# Tuning a nanobody against thioredoxin

The nanobody in this post covers a patch beside the two active-site cysteines of thioredoxin, a small redox protein. The patch offers an exposed tryptophan, neighboring hydrophobic side chains, an acidic edge and a loop with backbone available for hydrogen bonding.

The thioredoxin target: MEGKNTLPDNPGVPINLTDENFEEALKKYNVIVVDFWASWCMPCKMIAPVVENLAKKLQGKVVFGKLNVDECSGIPAKFNIMSIPTLIVFKNGSAADTFIGAMPEHVLEEKILAVIGD

The starting nanobody: EVQLVESGGGLVQPGGSLRLSCAASGRTSIFKLMAWYRQAPGKGRELVAGILKNGIAGYADSVKGRFTISRDNAKNTLYLQMNSLRPEDTAVYYCAAEDSSSSSDDDEFDEDSLYWGQGTLVTVSS

This is the structural model for those sequences.
Amino acid sequence: MEGKNTLPDNPGVPINLTDENFEEALKKYNVIVVDFWASWCMPCKMIAPVVENLAKKLQGKVVFGKLNVDECSGIPAKFNIMSIPTLIVFKNGSAADTFIGAMPEHVLEEKILAVIGD
Amino acid sequence: EVQLVESGGGLVQPGGSLRLSCAASGRTSIFKLMAWYRQAPGKGRELVAGILKNGIAGYADSVKGRFTISRDNAKNTLYLQMNSLRPEDTAVYYCAAEDSSSSSDDDEFDEDSLYWGQGTLVTVSS
């Protein structure tokens, strides 16, 4: 394992989260939005470009992560994820808000900025 | 040999309800994913809802809030509760199941790798 899951300092793209690196991500990033998704989930695939665009647009302010629920069960169970897509905004290591379902980019951006108080 | 057998389809009025079932046989382990797909006449097959063995579910936007997917892992059975049915829900409904995470590295989900049932017809008509 040669740093394949090393968390970047200031990402401008969504980062891959797993059961193994999730807690490190919560400690490292003051604000991180986590997209819980699966490849069979059409609405999850429809919001993927939205998450990518926002990760770039909000770089330096908000980090975005993606956690594949087909491959990870621990973190989804811890946060009682029962449906996808689900996005959770974490602020200073604590869940601050949860958004369920696909939505347009400008709506998601507004909701995230409102949570972080900007 | 894995076999998926759907039941519960039929004719129902708009606003009505149906409950679909899918019994799976030919395997002792629990499927990773079970799903309902549907195909209306002249249209492509589309995912209606999927559910993982741990209960995490995803729904097509067109059915969210009206349909509830569930599964009984002990009986290897998949269910779809369909409420507030509309004429556009008319389709053949198919049960599907996946026993591996062979969808590698977030590539496109391959529906052709699933096990498929023969389908059950749902007609919503006034």
């Amino acid at each position: 394992m040669e740093g394949k899951n090393t968390l970047p300092d200031n990402p401008g793209v969504p980062i891959n989260l797993t059961d193994e690196n999730f807690e490190e991500a919560l400690k490292k990033y003051n604000v991180i939005v986590v997209d819980f998704w699966a490849s069979w989930c059409m609405p999850c695939k429809m919001i993927a470009p939205v998450v990518e665009n926002l990760a770039k647009k909000l770089q330096g302010k908000v980090v975005f992560g993606k956690l594949n629920v087909d491959e990870c069960s621990g973190i989804p169970a811890k946060f009682n994820i029962m449906s996808i897509p689900t996005l959770i905004v974490f602020k200073n290591g604590s869940a601050a808000d949860t958004f369920i379902g696909a939505m347009p980019e400008h709506v998601l951006e507004e909701k995230i900025l409102a949570v972080i108080g900007d | 040999e894995v076999q998926l057998v759907e039941s519960g389809g039929g004719l129902v009025q708009p606003g009505g309800s149906l409950r679909l079932s899918c019994a799976a046989s030919g395997r002792t382990s629990i499927f990773k994913l079970m799903a309902w797909y549907r195909q209306a006449p002249g249209k492509g097959r589309e995912l209606v809802a999927g559910i993982l063995k741990n209960g995490i579910a995803g729904y097509a936007d067109s059915v969210k809030g009206r349909f509830t997917i569930s599964r009984d892992n002990a009986k290897n059975t998949l269910y779809l509760q369909m409420n507030s049915l509309r004429p556009e829900d008319t389709a053949v409904y198919y049960c599907a199941a996946e026993d591996s995470s062979s969808s590698s590295d977030d590539d496109e989900f391959d529906e052709d790798s699933l096990y498929w049932g023969q389908g059950t017809l749902v007609t919503v008509s006034s």

Residues are numbered sequentially along each chain, not by an antibody scheme. At the start, binder residues Leu33 (CDR1), Leu47 (framework), Leu52 (CDR2) and Phe109 (CDR3) surround target Trp40. The binder's Lys32 rests against target Asp70, its Ile56 meets target Val69 and Ile84, and its Ala57 forms backbone-to-backbone hydrogen bonds with target Met82 and Ile84.

All structures and outcomes here reflect how a prediction model sees the interface, and none is a lab measurement. Each mutant of the nanobody is built from, and compared with, the best version so far, called the working design.

Mutant 1. L33A+D106V+F109W is predicted to bind far worse, and has no reliable placement on the target. Binder Leu33 and Phe109 both normally touch target Trp40, while binder Asp106 has no steady partner. Shrinking one neighbor of the tryptophan and enlarging another may spoil the fit, though the three effects can't be separated.

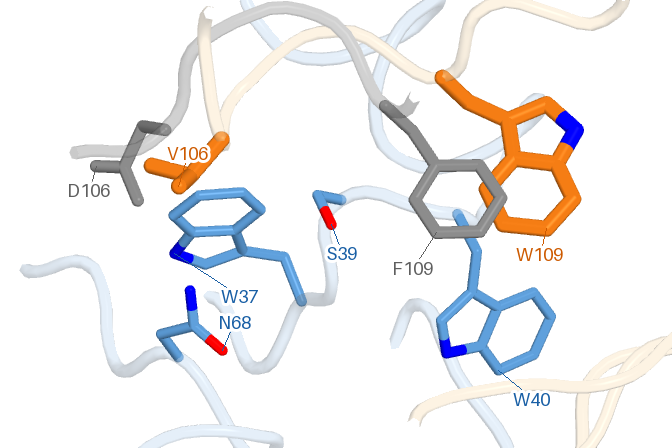
F109W and D106V near target Trp37, Ser39, Trp40 and Asn68, with old side chains in gray, new ones in orange and target residues in blue. These views use one predicted model apiece and draw its polar contacts as dashes; the text goes by what most predictions agree on, which may be fewer bonds.

Mutant 2. With G50Y, predicted binding is much worse. Binder Gly50 only grazes target Trp40, and with tyrosine there the complex has no clear arrangement. Glycine has no side chain, so there is probably too little room for a large ring.

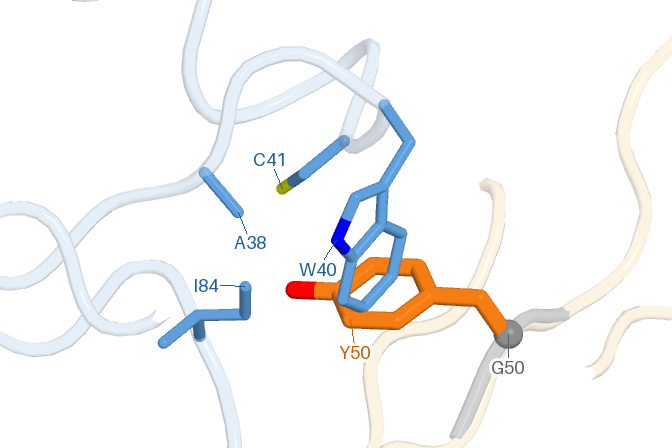
G50Y overlaid on the working design's pose, with target Ala38, Trp40, Cys41 and Ile84.

Mutant 3. G55T+A57Y is expected to bind far worse. The original binder Gly55 brushes target Met82, close to the backbone pairing made by binder Ala57, but the mutant finds no convincing position. Losing a flexible glycine or adding a bulky ring could each disturb this stretch of CDR2.

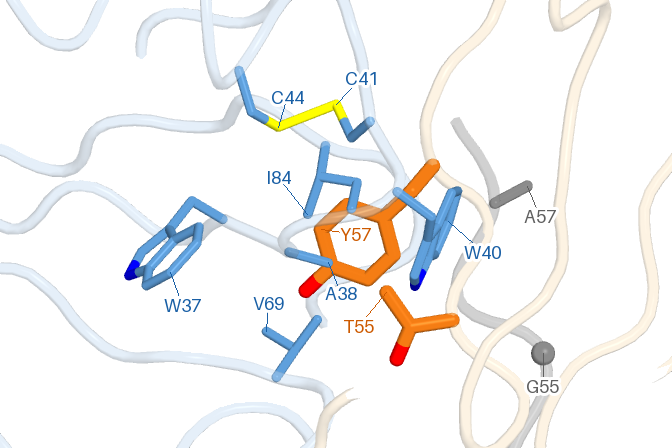
A57Y and G55T overlaid on the working design's pose, with target residues including Trp40, Val69 and Ile84.

Mutant 4. E98S is predicted to bind worse. Neither glutamate nor serine at this CDR3 position holds a steady contact with the target, and binder Ser101 actually gains one with target Asp70. The contacts don't explain the decline.

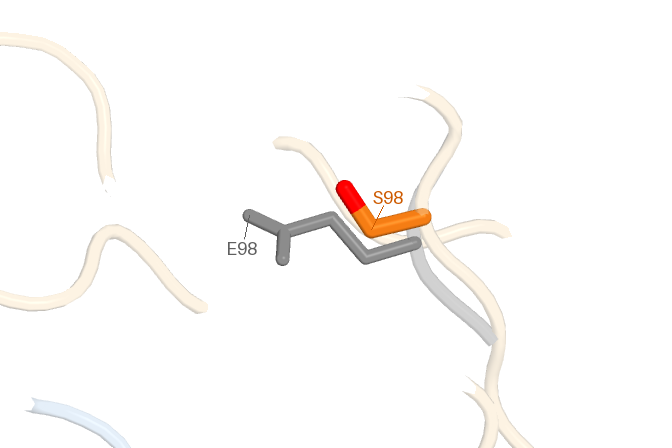
E98S, with no target residue near enough to be drawn.

Mutant 5. For A57T+D106E, the prediction is far worse binding, with no dependable docking. Threonine adds a branch beside the backbone that pairs with target Met82 and Ile84, and glutamate lengthens a binder side chain that had no steady contact. Which change matters is unclear.

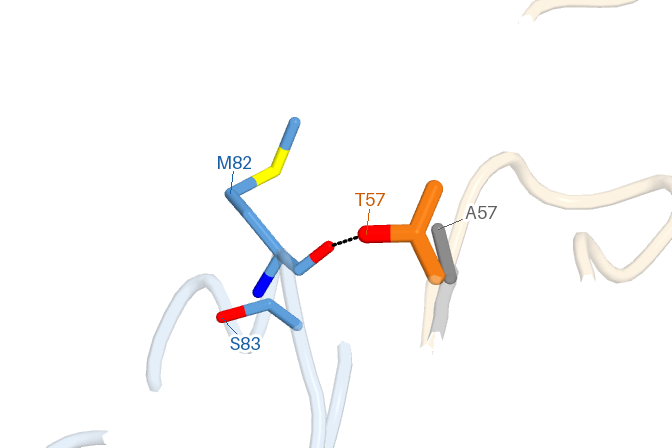
A57T beside target Met82 and Ser83.

Mutant 6. K32R+A57T+E98S is predicted to bind better and becomes the working design. Where lysine merely rested on target Asp70, binder Arg32 forms a salt bridge, a natural match of guanidinium and carboxylate. Binder Thr57 keeps the backbone pairing, and binder Leu52 and Ile56 gain contacts with target Asp70 and Ser83, respectively. Arginine is a plausible source of the gain, since the other two mutations appeared in poorer mutants, but it isn't tested alone.

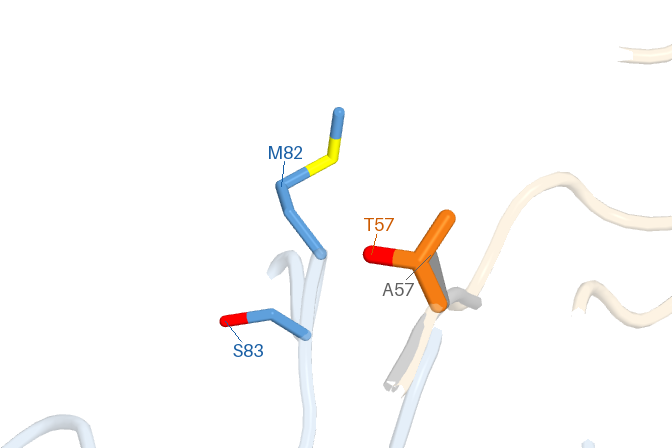
The A57T mutation with target Met82 and Ser83.

Mutant 7. I51V+I56L+G58K makes predicted binding far worse and leaves the placement uncertain. In the working design, binder Ile56 nestles among target Val69, Ile81, Ser83 and Ile84, while binder Ile51 and Gly58 skim target Trp40. A long, charged lysine may suit these hydrophobic surroundings poorly, though the subtler swaps could contribute.

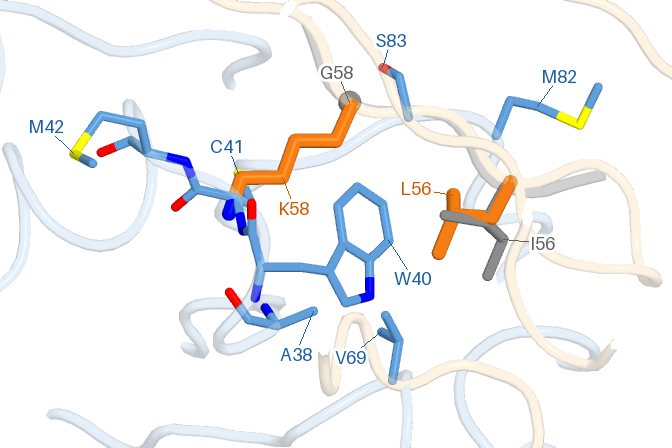
I56L and G58K overlaid on the working design's pose, with target residues including Trp40, Cys41, Val69 and Met82.

Mutant 8. L52F+D107A is modelled as binding far worse, and no trustworthy complex emerges. Both mutations replace contact residues: binder Leu52 lies against target Trp40, Val69 and Asp70, and binder Asp107 against target Trp37. Phenylalanine may overfill the first site, and alanine may fall short of the second.

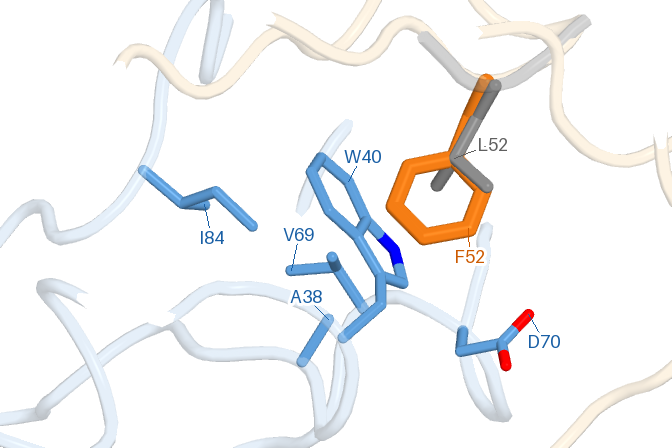
L52F among target Ala38, Trp40, Val69, Asp70 and Ile84.

Mutant 9. With T57Q+Y59L, the nanobody is predicted to bind better, and both mutations carry forward. Binder Gln57 makes the same backbone bonds as threonine, and binder Leu59, like the tyrosine before it, hardly reaches target Pro43. Binder Ile56 even loses touch with target Ser83, so the contacts leave this gain unexplained.

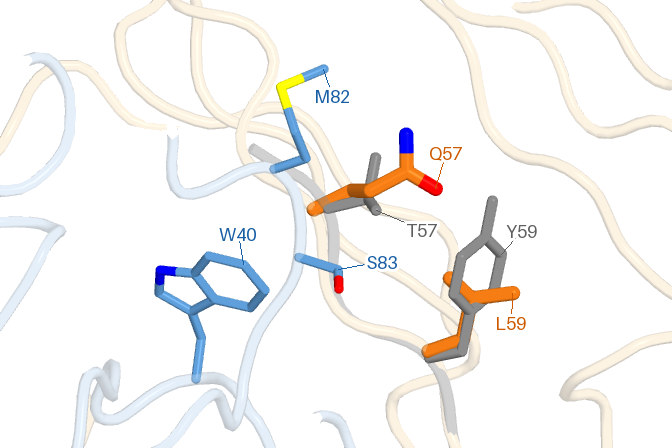
T57Q and Y59L with target Trp40, Met82 and Ser83.

Mutant 10. R32K+Q57I+S102V is predicted to bind far worse. New contacts do appear: binder Ile57 meets target Ser83, binder Val102 meets target Trp40, and CDR3 adds hydrogen bonds to target Asn68 and Asp70. However, binder Lys32 bonds to the backbone of target Asp70 without the salt bridge, and binder Leu52 and Asp61 let go of target Asp70 and Pro43, respectively. The additions apparently don't make up for the losses.

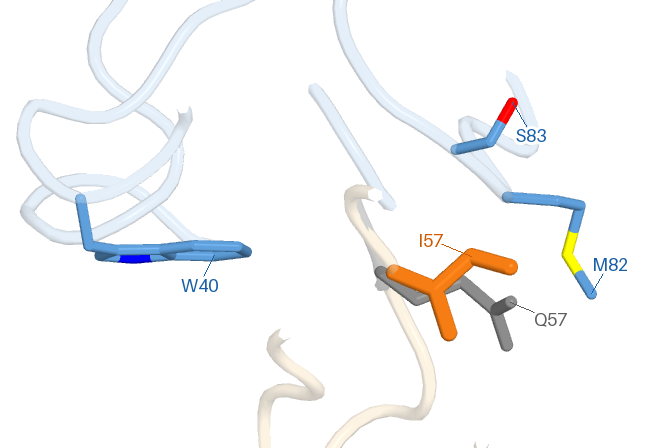
Q57I with target Trp40, Met82 and Ser83.

Mutant 11. R32H+Q57I+S102Y gives worse predicted binding. Binder His32 hydrogen-bonds to target Asp70, but a mostly neutral histidine is probably a poor substitute for arginine's charge. Binder Ile57 again reaches target Ser83, and binder Tyr102, like serine, only skims the acidic edge. This mutant and the previous one share both Q57I and the loss of arginine, so either could be responsible.

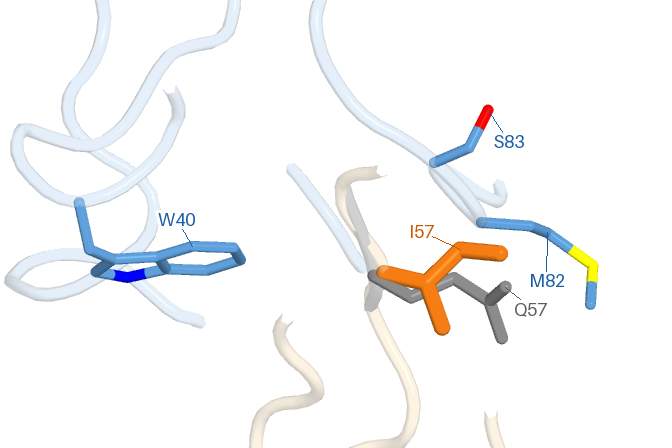
The Q57I mutation beside target Trp40, Met82 and Ser83.

Mutant 12. I56Y+S104N+E108M is expected to bind far worse, and it docks differently. Binder residue 56 leaves target Val69 and Ile84 for target Pro49. Binder residue 108, formerly just brushing target Ser39, now lies along target Ala102, Met103 and Pro104, while binder Asn104 has no steady partner. Tyrosine may not fit the isoleucine's niche, or methionine may favor the other surface.

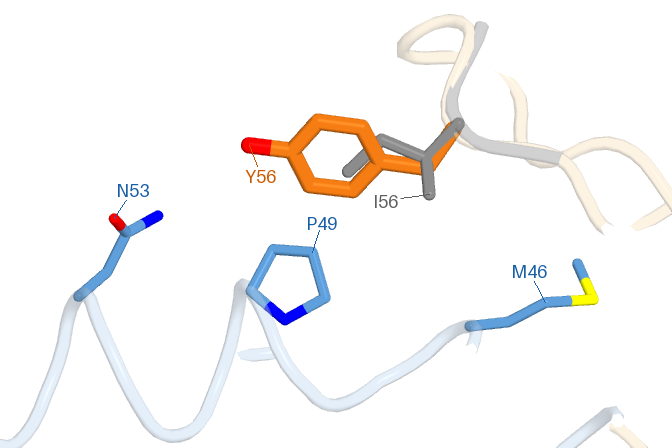
I56Y with target Met46, Pro49 and Asn53, the earlier binder overlaid on the mutant's pose.

Mutant 13. For Q57S+F109M, binding is predicted to be worse. Binder Ser57 preserves the backbone pairing. Binder Met109 still touches target Trp40 but lacks phenylalanine's contact with target Ser39, and binder Leu47 slips off the tryptophan. A flat aromatic ring may cover this spot better than a flexible chain, although the serine could also matter.

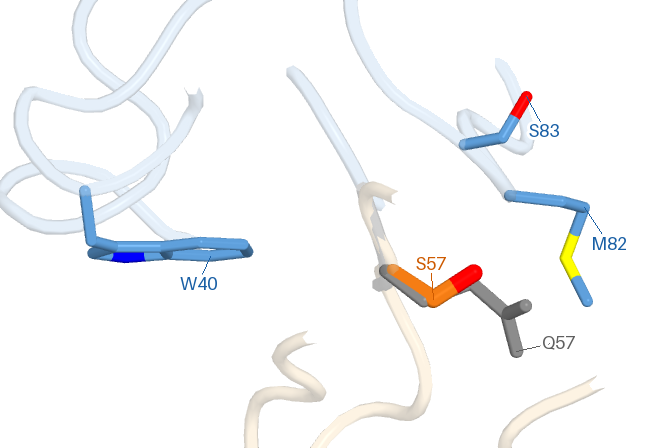
Q57S with target Trp40, Met82 and Ser83.

Mutant 14. G58A is predicted to bind better and joins the working design. Glycine scarcely reached target Trp40 and Ile84, whereas binder Ala58 sits against both, and against target Cys41 too. As the only mutation, it earns the credit. Its methyl group probably fills a small hydrophobic gap, one that may not accommodate the lysine of mutant 7.

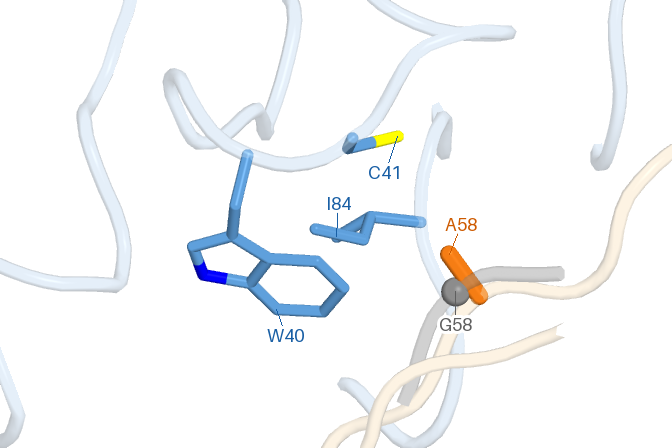
G58A with target Trp40, Cys41 and Ile84.

Mutant 15. G50L+L59K+S102Y is computed to bind far worse. Binder Leu50 now presses on target Trp40, binder Lys59 stays at the fringe of target Pro43, and binder residue 102 trades contact with target Glu71 for a backbone hydrogen bond to target Asp70. Meanwhile, binder Leu52, Ala58 and Phe109 lose target Val69, Ile84 and Ser39, respectively. Together with mutant 2, this suggests that bulk at binder position 50 wedges the surfaces apart.

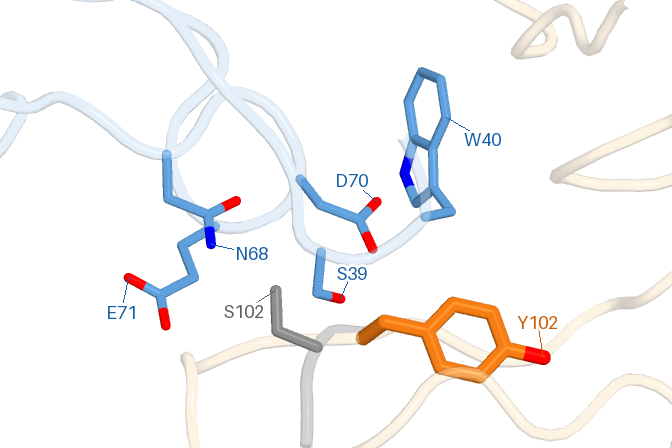
S102Y with target Ser39, Trp40, Asn68, Asp70 and Glu71.

Mutant 16. L52A+Q57T is predicted to bind worse. Leucine at binder position 52 spanned target Trp40 and Val69, but alanine only grazes the tryptophan. Binder Thr57 keeps the backbone bonds, yet binder Arg32 loses its salt bridge to target Asp70. The leucine may help hold that pair in place, though its effect isn't isolated.

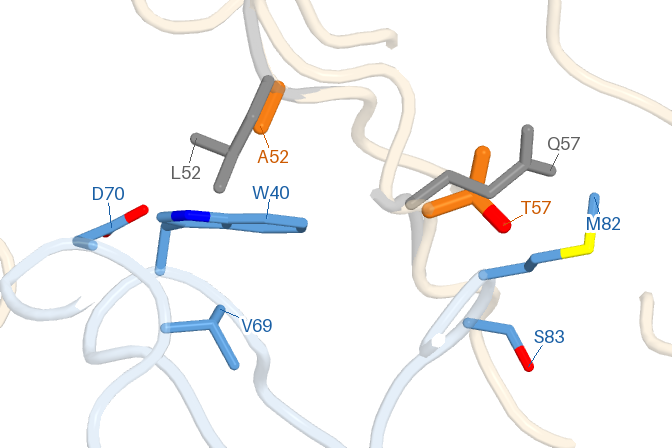
Q57T and L52A with target Trp40, Val69, Asp70, Met82 and Ser83.

The best design overall is mutant 14, which is predicted to bind far better than the starting nanobody and has a confidently modelled interface. Relative to the start, it carries K32R+A57Q+G58A+Y59L+E98S.

Its sequence: EVQLVESGGGLVQPGGSLRLSCAASGRTSIFRLMAWYRQAPGKGRELVAGILKNGIQALADSVKGRFTISRDNAKNTLYLQMNSLRPEDTAVYYCAASDSSSSSDDDEFDEDSLYWGQGTLVTVSS

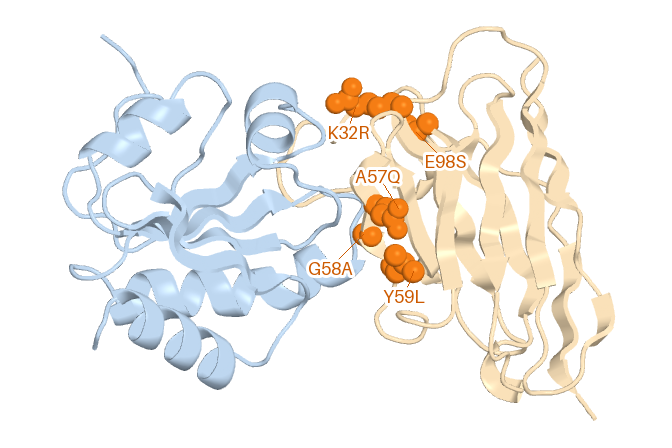
The whole final complex, with the target in pale blue, the binder in pale orange and side chains that differ from the start as orange spheres.

So what does thioredoxin want from a binder? The predictions favor a snug hydrophobic collar around target Trp40, Val69 and Ile84. On the binder, that means medium aliphatic side chains at Leu33, Leu52 and Ile56, an aromatic ring at Phe109 and just a methyl at Ala58, the one improvement shown in isolation. They also favor binder Arg32 opposite target Asp70, and backbone pairing between binder position 57 and target Met82 and Ile84. Several side chains support that pairing, with glutamine in the best design.

The predictions argue against bulk at binder position 50 and, less directly, against large rings at positions 52, 56 and 57, lysine at 58, or trimming the collar's leucines to alanine. They also give no support to adding CDR3 contacts at the expense of the collar or the salt bridge.